# Side-chain swaps in a nanobody against a ParE-like toxin domain

The target was a ParE-like toxin domain-containing protein from Poribacteria bacterium.

Target sequence: MNNSQFEHIRNQKFITLLRKLPTHIQRRAAKQFQILQDHPLYPSLHFKKVSGLWSLRITDDYRALGYEENGTIIWFWIGKHDEYERRI

Starting nanobody, numbered sequentially: QVQLQESGGGLVQPGGSLRLSCAASGRTLNNALMSWFRQAPGKEREFVAVALPGNLFNFYADSVQGRFTVSRDDAKNTVYLQMNSLKPEDTAVYYCAIFLDLDDEDNYEYWGQGTQVTVSA

The predicted pose of the binder on its target:
Amino acid sequence: MNNSQFEHIRNQKFITLLRKLPTHIQRRAAKQFQILQDHPLYPSLHFKKVSGLWSLRITDDYRALGYEENGTIIWFWIGKHDEYERRI
Amino acid sequence: QVQLQESGGGLVQPGGSLRLSCAASGRTLNNALMSWFRQAPGKEREFVAVALPGNLFNFYADSVQGRFTVSRDDAKNTVYLQMNSLKPEDTAVYYCAIFLDLDDEDNYEYWGQGTQVTVSA
């Protein structure tokens, strides 16, 4: 079976985080999730599994994270990928 | 190279509590994304909880929300999973996993060897 064929759900925590981001990032996120649903292997998505979690590229600086449950990926976080890296 | 060692598992009665630890060696984990997963016999490994660096964001699978708490002690290079109100369906080998850089093209996966949690009367 094609393991790149998932249902995708953006949960309440994801939506809350998304609404705090600049409007242009919100629009880009919507576009990236539309592409993910239609063409999950599209290279610019950088849709990949990292240490058991799923990662999606929104922009050069922004990423989304999700976890897999029964053929669905539940997206629970979106933010700048360097926010936690730069805190060192 | 990073080595992860889980501990704190054991046999406990339903309703009981356990605290799992994941100690890291080889490098500091204060900038790492840390996750807990579990795997019951014959089932796929499933997500339990994640802590982003600095305890800035924690997230839990619905099945453990309200019962489990993930936390970090950067001074001890250790991440914890406090498990309360344990149920038989929580029985599994629990693994910690870390990721240091979401953009790392090598995508090295760092996993511990696991610690057994058994919840039975």
């Amino acid at each position: 079976m094609n393991n790149s064929q998932f249902e995708h759900i953006r949960n309440q925590k994801f939506i809350t985080l998304l609404r705090k981001l600049p409007t242009h990032i919100q629009r880009r996120a919507a576009k990236q999730f539309q592409i993910l649903q239609d063409h999950p292997l599209y290279p610019s998505l950088h849709f990949k599994k990292v240490s058991g979690l799923w990662s999606l590229r929104i922009t050069d600086d922004y990423r989304a994270l999700g976890y897999e449950e029964n053929g669905t990926i539940i997206w629970f976080w979106i933010g700048k990928h360097d926010e936690y890296e730069r805190r060192i | 190279q990073v080595q992860l060692q889980e501990s704190g598992g054991g046999l406990v009665q339903p309703g009981g509590s356990l605290r799992l630890s994941c100690a890291a060696s080889g490098r500091t984990l204060n900038n790492a994304l840390m996750s807990w997963f579990r795997q019951a016999p014959g089932k796929e490994r499933e997500f339990v909880a994640v802590a982003l660096p600095g305890n800035l964001f924690n997230f839990y699978a619905d099945s453990v929300q309200g019962r489990f708490t993930v936390s970090r002690d950067d001074a001890k290079n250790t991440v914890y999973l406090q498990m309360n109100s344990l149920k038989p369906e929580d029985t599994a080998v629990y693994y910690c996993a870390i990721f240091l850089d979401l953009d790392d093209e090598d995508n090295y996966e760092y996993w511990g060897q696991g610690t057994q949690v058994t919840v039975s009367a």

Every structure and binding effect described here was predicted by computation, and none was measured.

## F99→A

The binder's F99, in CDR3, rested against the target's V50 and S51. F99→A appeared highly detrimental to predicted binding. The mutant could not be placed reliably on the target, suggesting that the ring supplied support a methyl group could not.

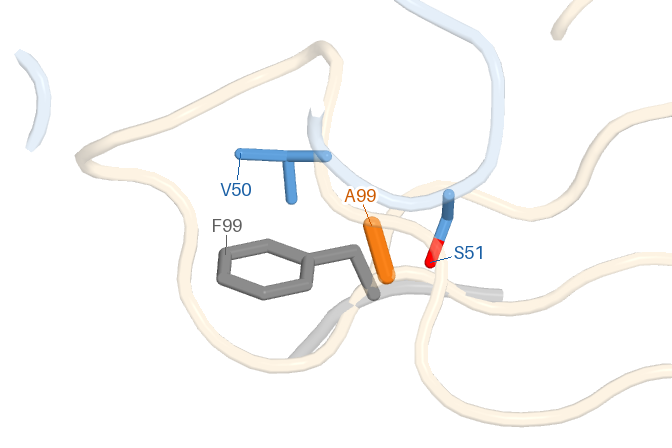
F99→A overlaid on the earlier pose near target V50 and S51, with the old side chain gray, the new one orange and target residues blue. The close-ups each come from a single predicted structure, whose polar contacts are dashed; the text goes by what most predictions agree on, which may be fewer bonds.

## D103→E and D104→R

In CDR3, D103 formed a salt bridge with target R63 and a hydrogen bond with H81, while D104 grazed K48. In the model, the pair seemed binding-neutral. E103 kept the bridge and hydrogen-bonded to target H46 instead, but R104 approached the positive R57 and R63. Gains and costs may have cancelled, and the starting design remained the running best.

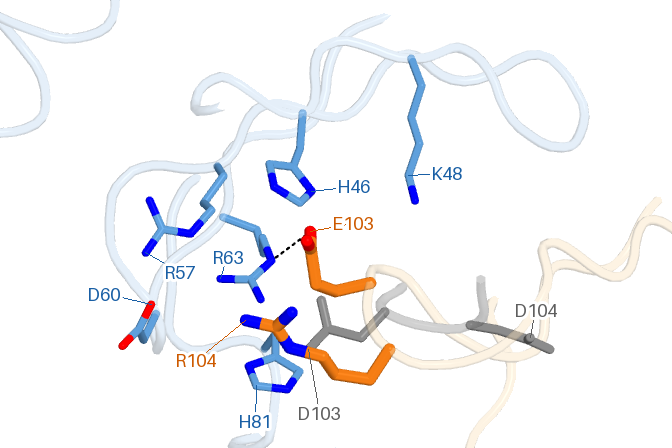
D103→E and D104→R near target H46, K48, R57, R63 and H81.

## L56→G

L56, in CDR2, leaned on target R87. With L56→G, predicted affinity stayed about where it was. Glycine made no lasting contact, so the leucine had probably contributed little. The swap was not kept.

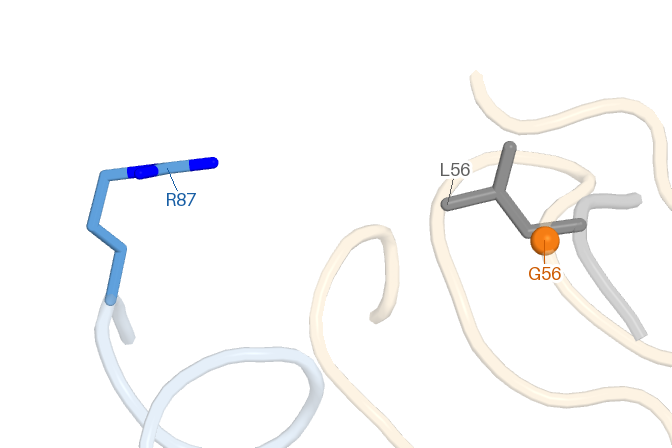
L56→G beside target R87.

## F99→G and L102→S

F99 met target V50 and S51, and its CDR3 neighbor L102 lay against R63, L65, H81 and Y84. This mutant showed a large loss in computed affinity. No dependable pose emerged. Removing the ring at 99 could have been enough, leaving the serine's effect unknown.

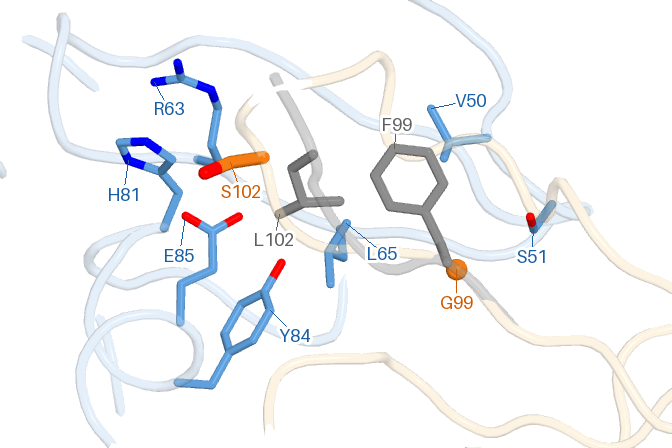
F99→G and L102→S overlaid on the earlier pose near target V50, S51, R63, L65, H81 and Y84.

## F99→L and E109→L

Both F99 and E109, in CDR3, touched target S51, with F99 also reaching V50. The double-leucine mutant was predicted to bind far less strongly. Its placement was uncertain. Leucine may have been a poor substitute for the flat ring, although the second swap clouded that inference.

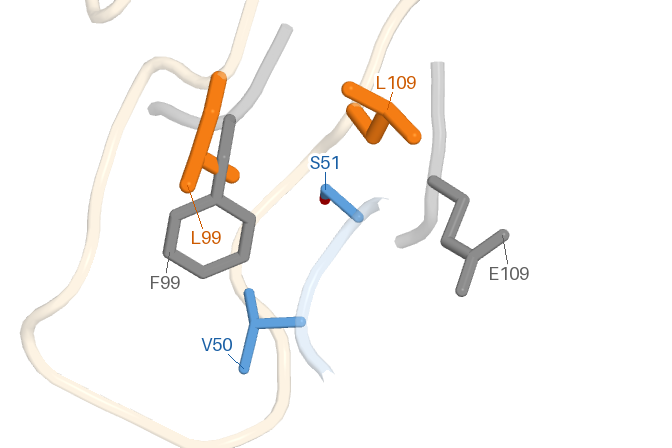
F99→L and E109→L near target V50 and S51.

## F57→P

F57, in CDR2, contacted target K13, L17, F76 and W77. According to the prediction, F57→P made the binder worse at holding the target. The model found no convincing pose. Proline removed an aromatic ring from a largely hydrophobic patch and may also have distorted the loop.

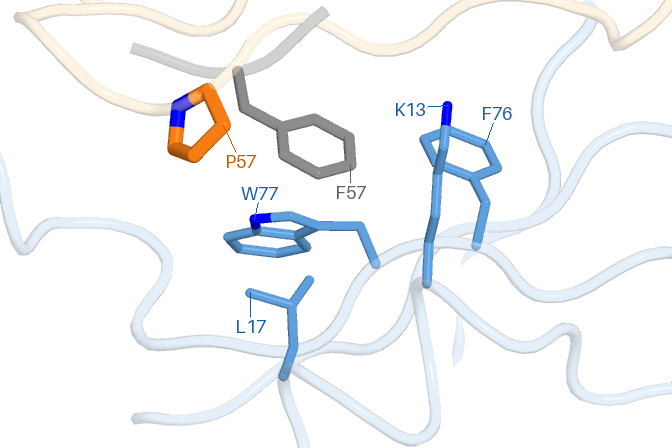
F57→P near target K13, L17, F76 and W77.

## L102→R and E109→G

L102 sat against target R63, L65, H81 and Y84, and E109 against S51. Together the swaps appeared beneficial to predicted binding, and the mutant became the running best. R102 only brushed target H81, and G109 skimmed V50 and S51. The binder's D101 gained contact with target Y84, while D103 lost its bridge to R63. These contacts did not explain the gain, and neither swap could be credited alone.

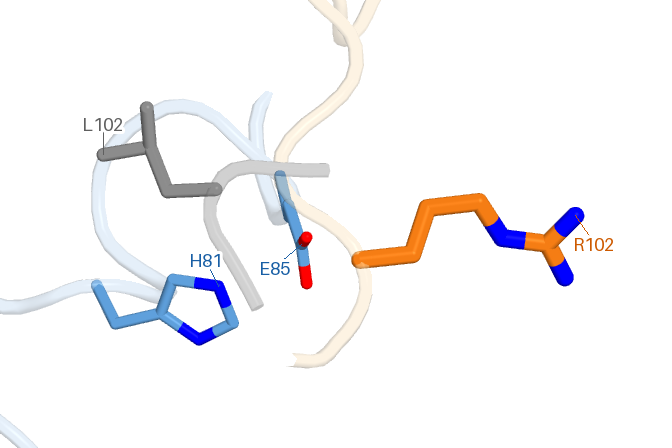
L102→R near target H81 and E85, with the old binder overlaid on the new pose.

## N31→Y and L52→G

N31, in CDR1, lightly touched target Y84 and E85, while L52, in CDR2, rested on W77. The pair seemed to hurt modelled binding. Y31 reached target E85 and R87, but G52 had no stable partner, and the binder's F57 and F59 lost contact with target F76 and Y67, respectively. Emptying position 52 may have unsettled this aromatic cluster.

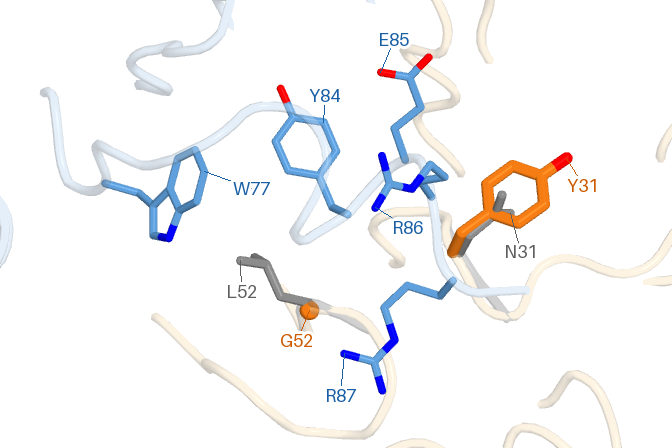
N31→Y and L52→G near target W77, Y84, E85 and R87.

## N31→R and L52→F

Again N31 lay at the edge of target Y84 and E85, and L52 against W77. With these swaps, predicted affinity rose, and both entered the running best. R31 hydrogen-bonded to the backbone of target D82 and contacted E85 and R86. F52 spanned target W77 and Y84. A ring plausibly suited those aromatic neighbors, and arginine the acidic loop, but their contributions were not separated.

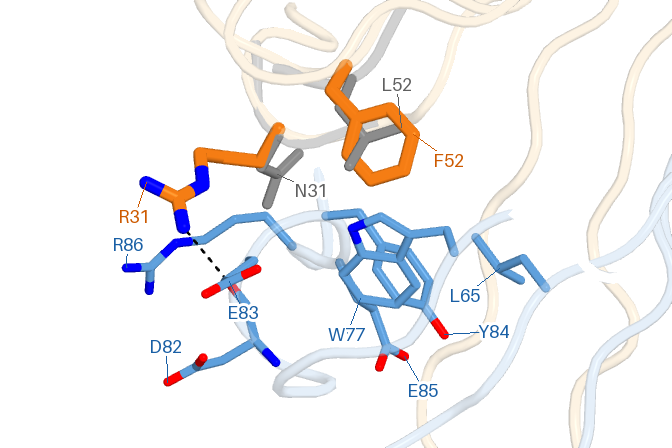
N31→R and L52→F near target W77, D82, Y84, E85 and R86.

## R31→G and L33→F

R31 bonded to the backbone of target D82 and touched E85 and R86, while L33, also in CDR1, met Y84. The mutant suffered a large loss in computed affinity. G31 retained only faint contact. F33 touched target L65 and Y84, but the binder's F52 and F99 both lost Y84. Crowding by the new ring, loss of the arginine, or both could have been responsible.

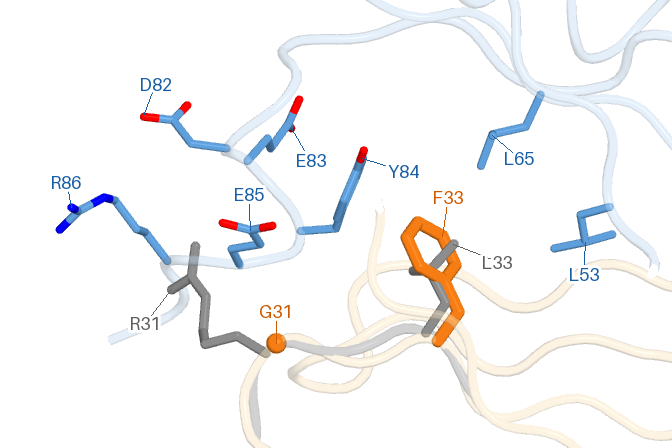
R31→G and L33→F near target L65, D82, Y84, E85 and R86.

## R27→Y

R27, in CDR1, had no persistent contact with the target. The R27→Y mutant was expected to bind about as strongly as the running best. Tyrosine found no partner either, which probably explained the indifference, and it was not retained.

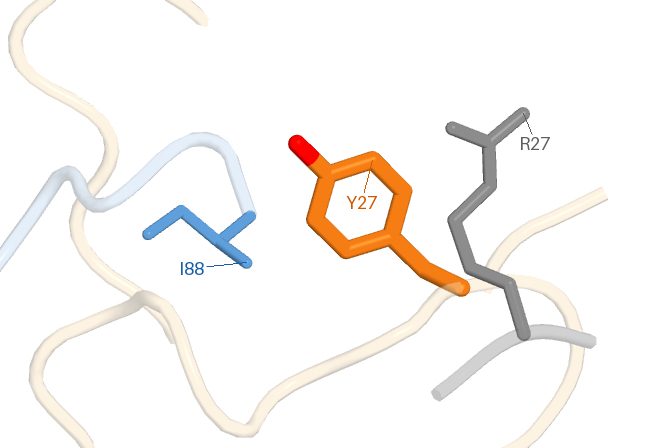
R27→Y with target I88.

## R102→N and D106→S

In CDR3, R102 touched target E85, while D106 had no regular partner. According to the prediction, these swaps left the binder no better or worse at holding the target. N102 still met E85 and S106 remained free, suggesting that a positive charge at 102 was not essential. Neither was carried forward.

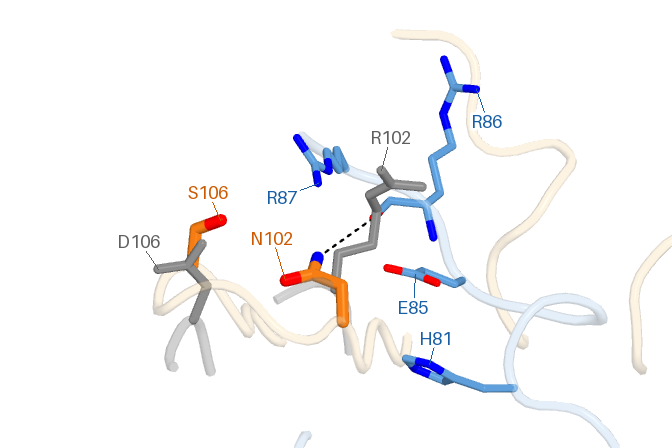
R102→N and D106→S near target H81, E85, R86 and R87.

## Y108→Q

Y108, in CDR3, made glancing contact with target V50 and S51. Y108→Q appeared beneficial to predicted binding and joined the running best. Glutamine merely grazed target V50, but the binder's R102 gained a salt bridge with E85. The benefit may have been indirect, with the smaller side chain letting CDR3 settle differently.

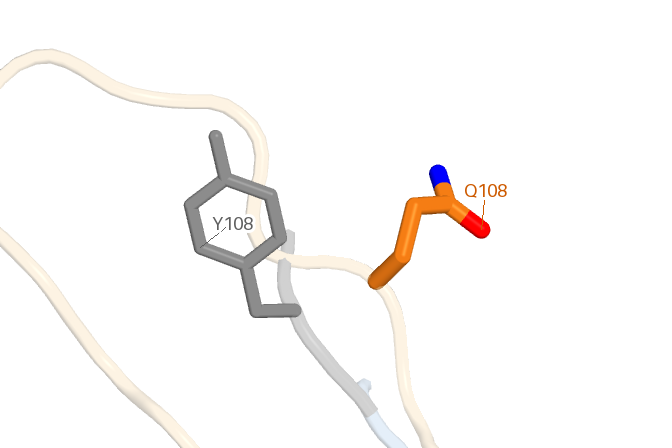
Y108→Q, with no target residue close enough to be drawn.

## R31→K and F99→V

R31 lay against the like-charged target R86, and F99 now contacted V50, L53, L65 and Y84. The pair seemed to hurt computed binding. K31 touched target E85, while V99 reached only V50. The binder's D101 and R102 also lost their salt bridges to target K48 and E85. Valine probably underfilled the hydrophobic site, though lysine may have shared the blame.

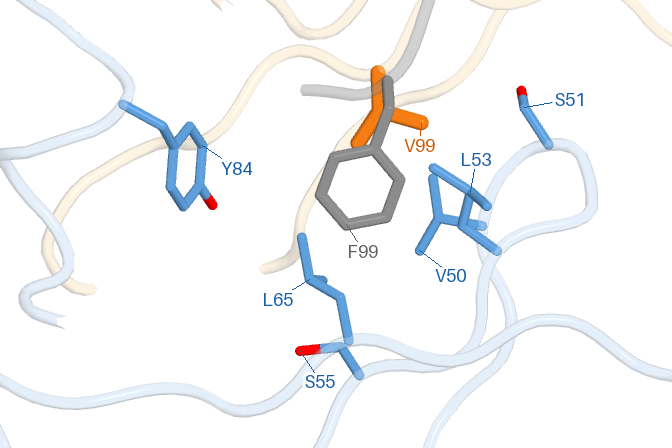
F99→V near target V50, L53, L65 and Y84.

## N30→D

N30, in CDR1, made no sustained target contact. With N30→D, predicted affinity was essentially unchanged, and the swap was set aside. Aspartate did form a salt bridge with target R86, but competition from water may have left that pairing worth little.

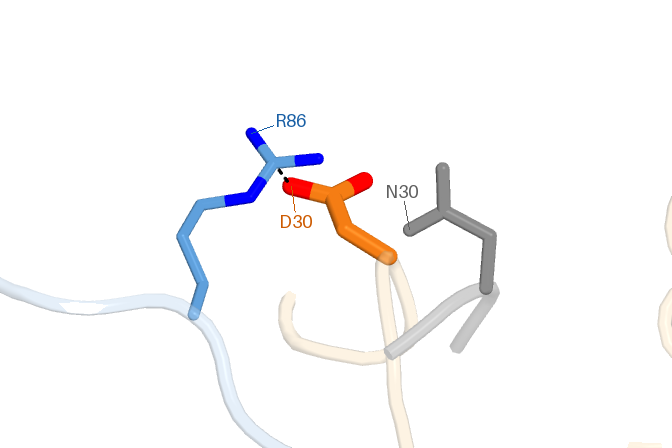
N30→D beside target R86.

## F52→I and F99→A

F52 contacted target L65, W77 and Y84, while F99 covered V50, L53, L65 and Y84. The mutant showed a steep drop in computed affinity. I52 kept only target W77, and A99 only V50. Both had withdrawn from L65 and Y84, probably leaving the hydrophobic center poorly filled.

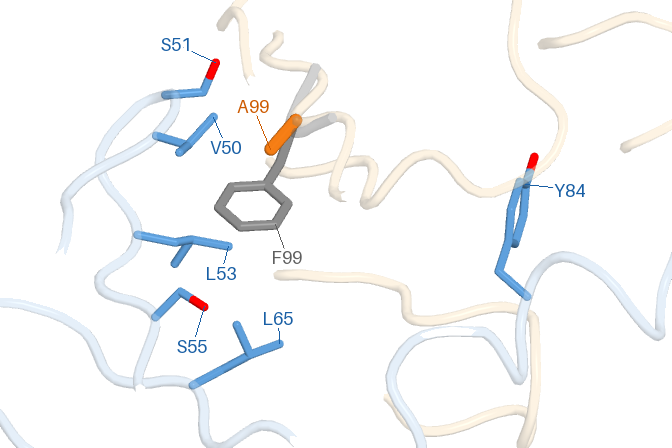
F99→A near target V50, L53, L65 and Y84.

## R31→Y

R31 rested against target R86 despite their shared charge. The R31→Y mutant was predicted to bind about as strongly, and arginine stayed in the running best. Y31 touched target E85 and R86 and made a backbone-to-backbone hydrogen bond with E85. Reach may have mattered more than charge here, which also pointed toward L52→G as the likelier cause of the earlier loss with N31→Y.

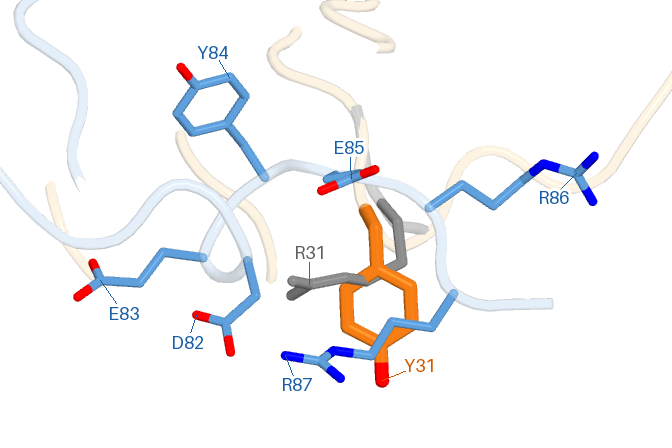
R31→Y near target E85 and R86.

## F59→L

F59, in CDR2, lay against target K13, Y67 and F76. According to the prediction, F59→L made the binder much worse at holding the target. Leucine kept the same neighbors but presumably could not match a ring's fit against the aromatic ones. Elsewhere, the binder's F37 lost target L53, and R102 lost its bridge to E85.

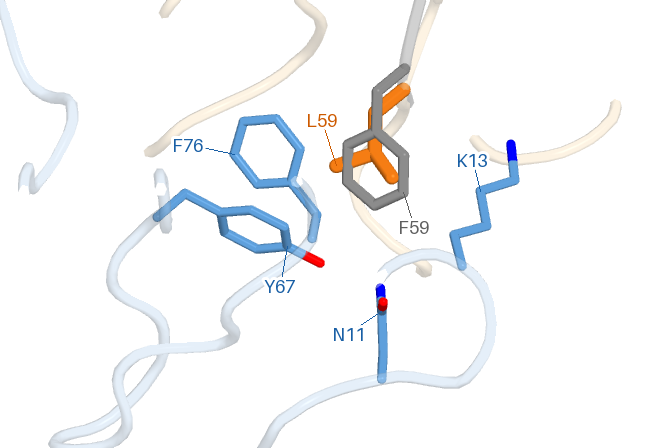
F59→L near target K13, Y67 and F76.

## D101→F

D101, in CDR3, formed a salt bridge with target K48 and hydrogen bonds with S55 and Y84, and its backbone bonded to H81. D101→F appeared beneficial to predicted binding and was kept. F101 nestled against target R63, L65, W77, H81, Y84 and E85, with its backbone hydrogen-bonded to those of Y84 and R86. Burying a ring probably repaid more than the polar bonds it replaced.

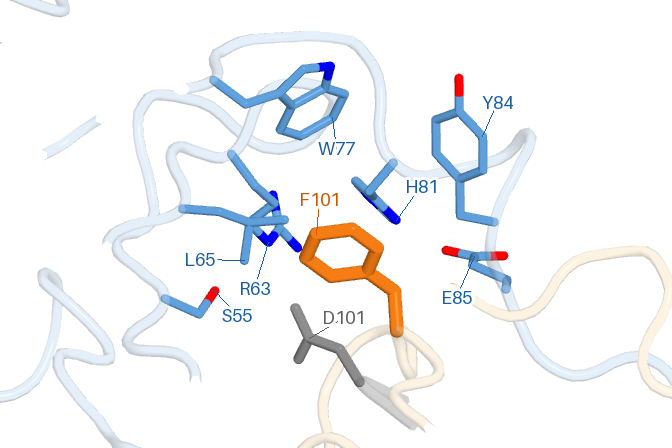
D101→F near target S55, R63, L65, W77, H81, Y84 and E85.

## The design with N31→R, L52→F, D101→F, L102→R, Y108→Q and E109→G

This last mutant was the best overall. It was predicted to bind far better than the starting nanobody, and its interface was modelled with confidence.

Final sequence: QVQLQESGGGLVQPGGSLRLSCAASGRTLNRALMSWFRQAPGKEREFVAVAFPGNLFNFYADSVQGRFTVSRDDAKNTVYLQMNSLKPEDTAVYYCAIFLFRDDEDNQGYWGQGTQVTVSA

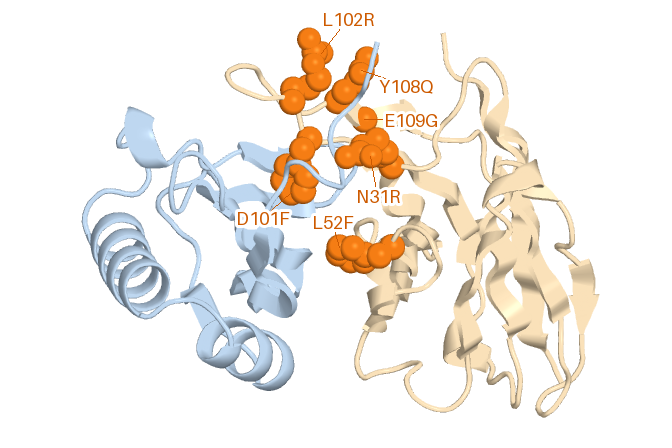
The final complex, with the target pale blue, the binder pale orange and side chains that differ from the start as orange spheres.

## What the target wanted from a binder

The predictions favored aromatic rings against the target's hydrophobic strand residues and nearby Y84. In CDR3, F99 covered target V50, L53 and L65, while F101 reached L65, W77 and Y84. In CDR2, F52, F57 and F59 gathered around target F76 and its neighbors Y67 and W77. Single swaps supported phenylalanine at binder positions 57, 59, 99 and 101, whereas the evidence at 52 came only from paired swaps.

The edges were more permissive. The models accepted arginine or tyrosine at binder position 31, tolerated asparagine at 102 and preferred glutamine to tyrosine at 108. Swaps at 27, 30 and 56 made little difference.

The predictions argued against shrinking the central rings, even to leucine, and against proline at 57. They also cautioned against enlarging L33 while removing the side chain at 31. Filling the hydrophobic surface closely was favored over adding a peripheral salt bridge.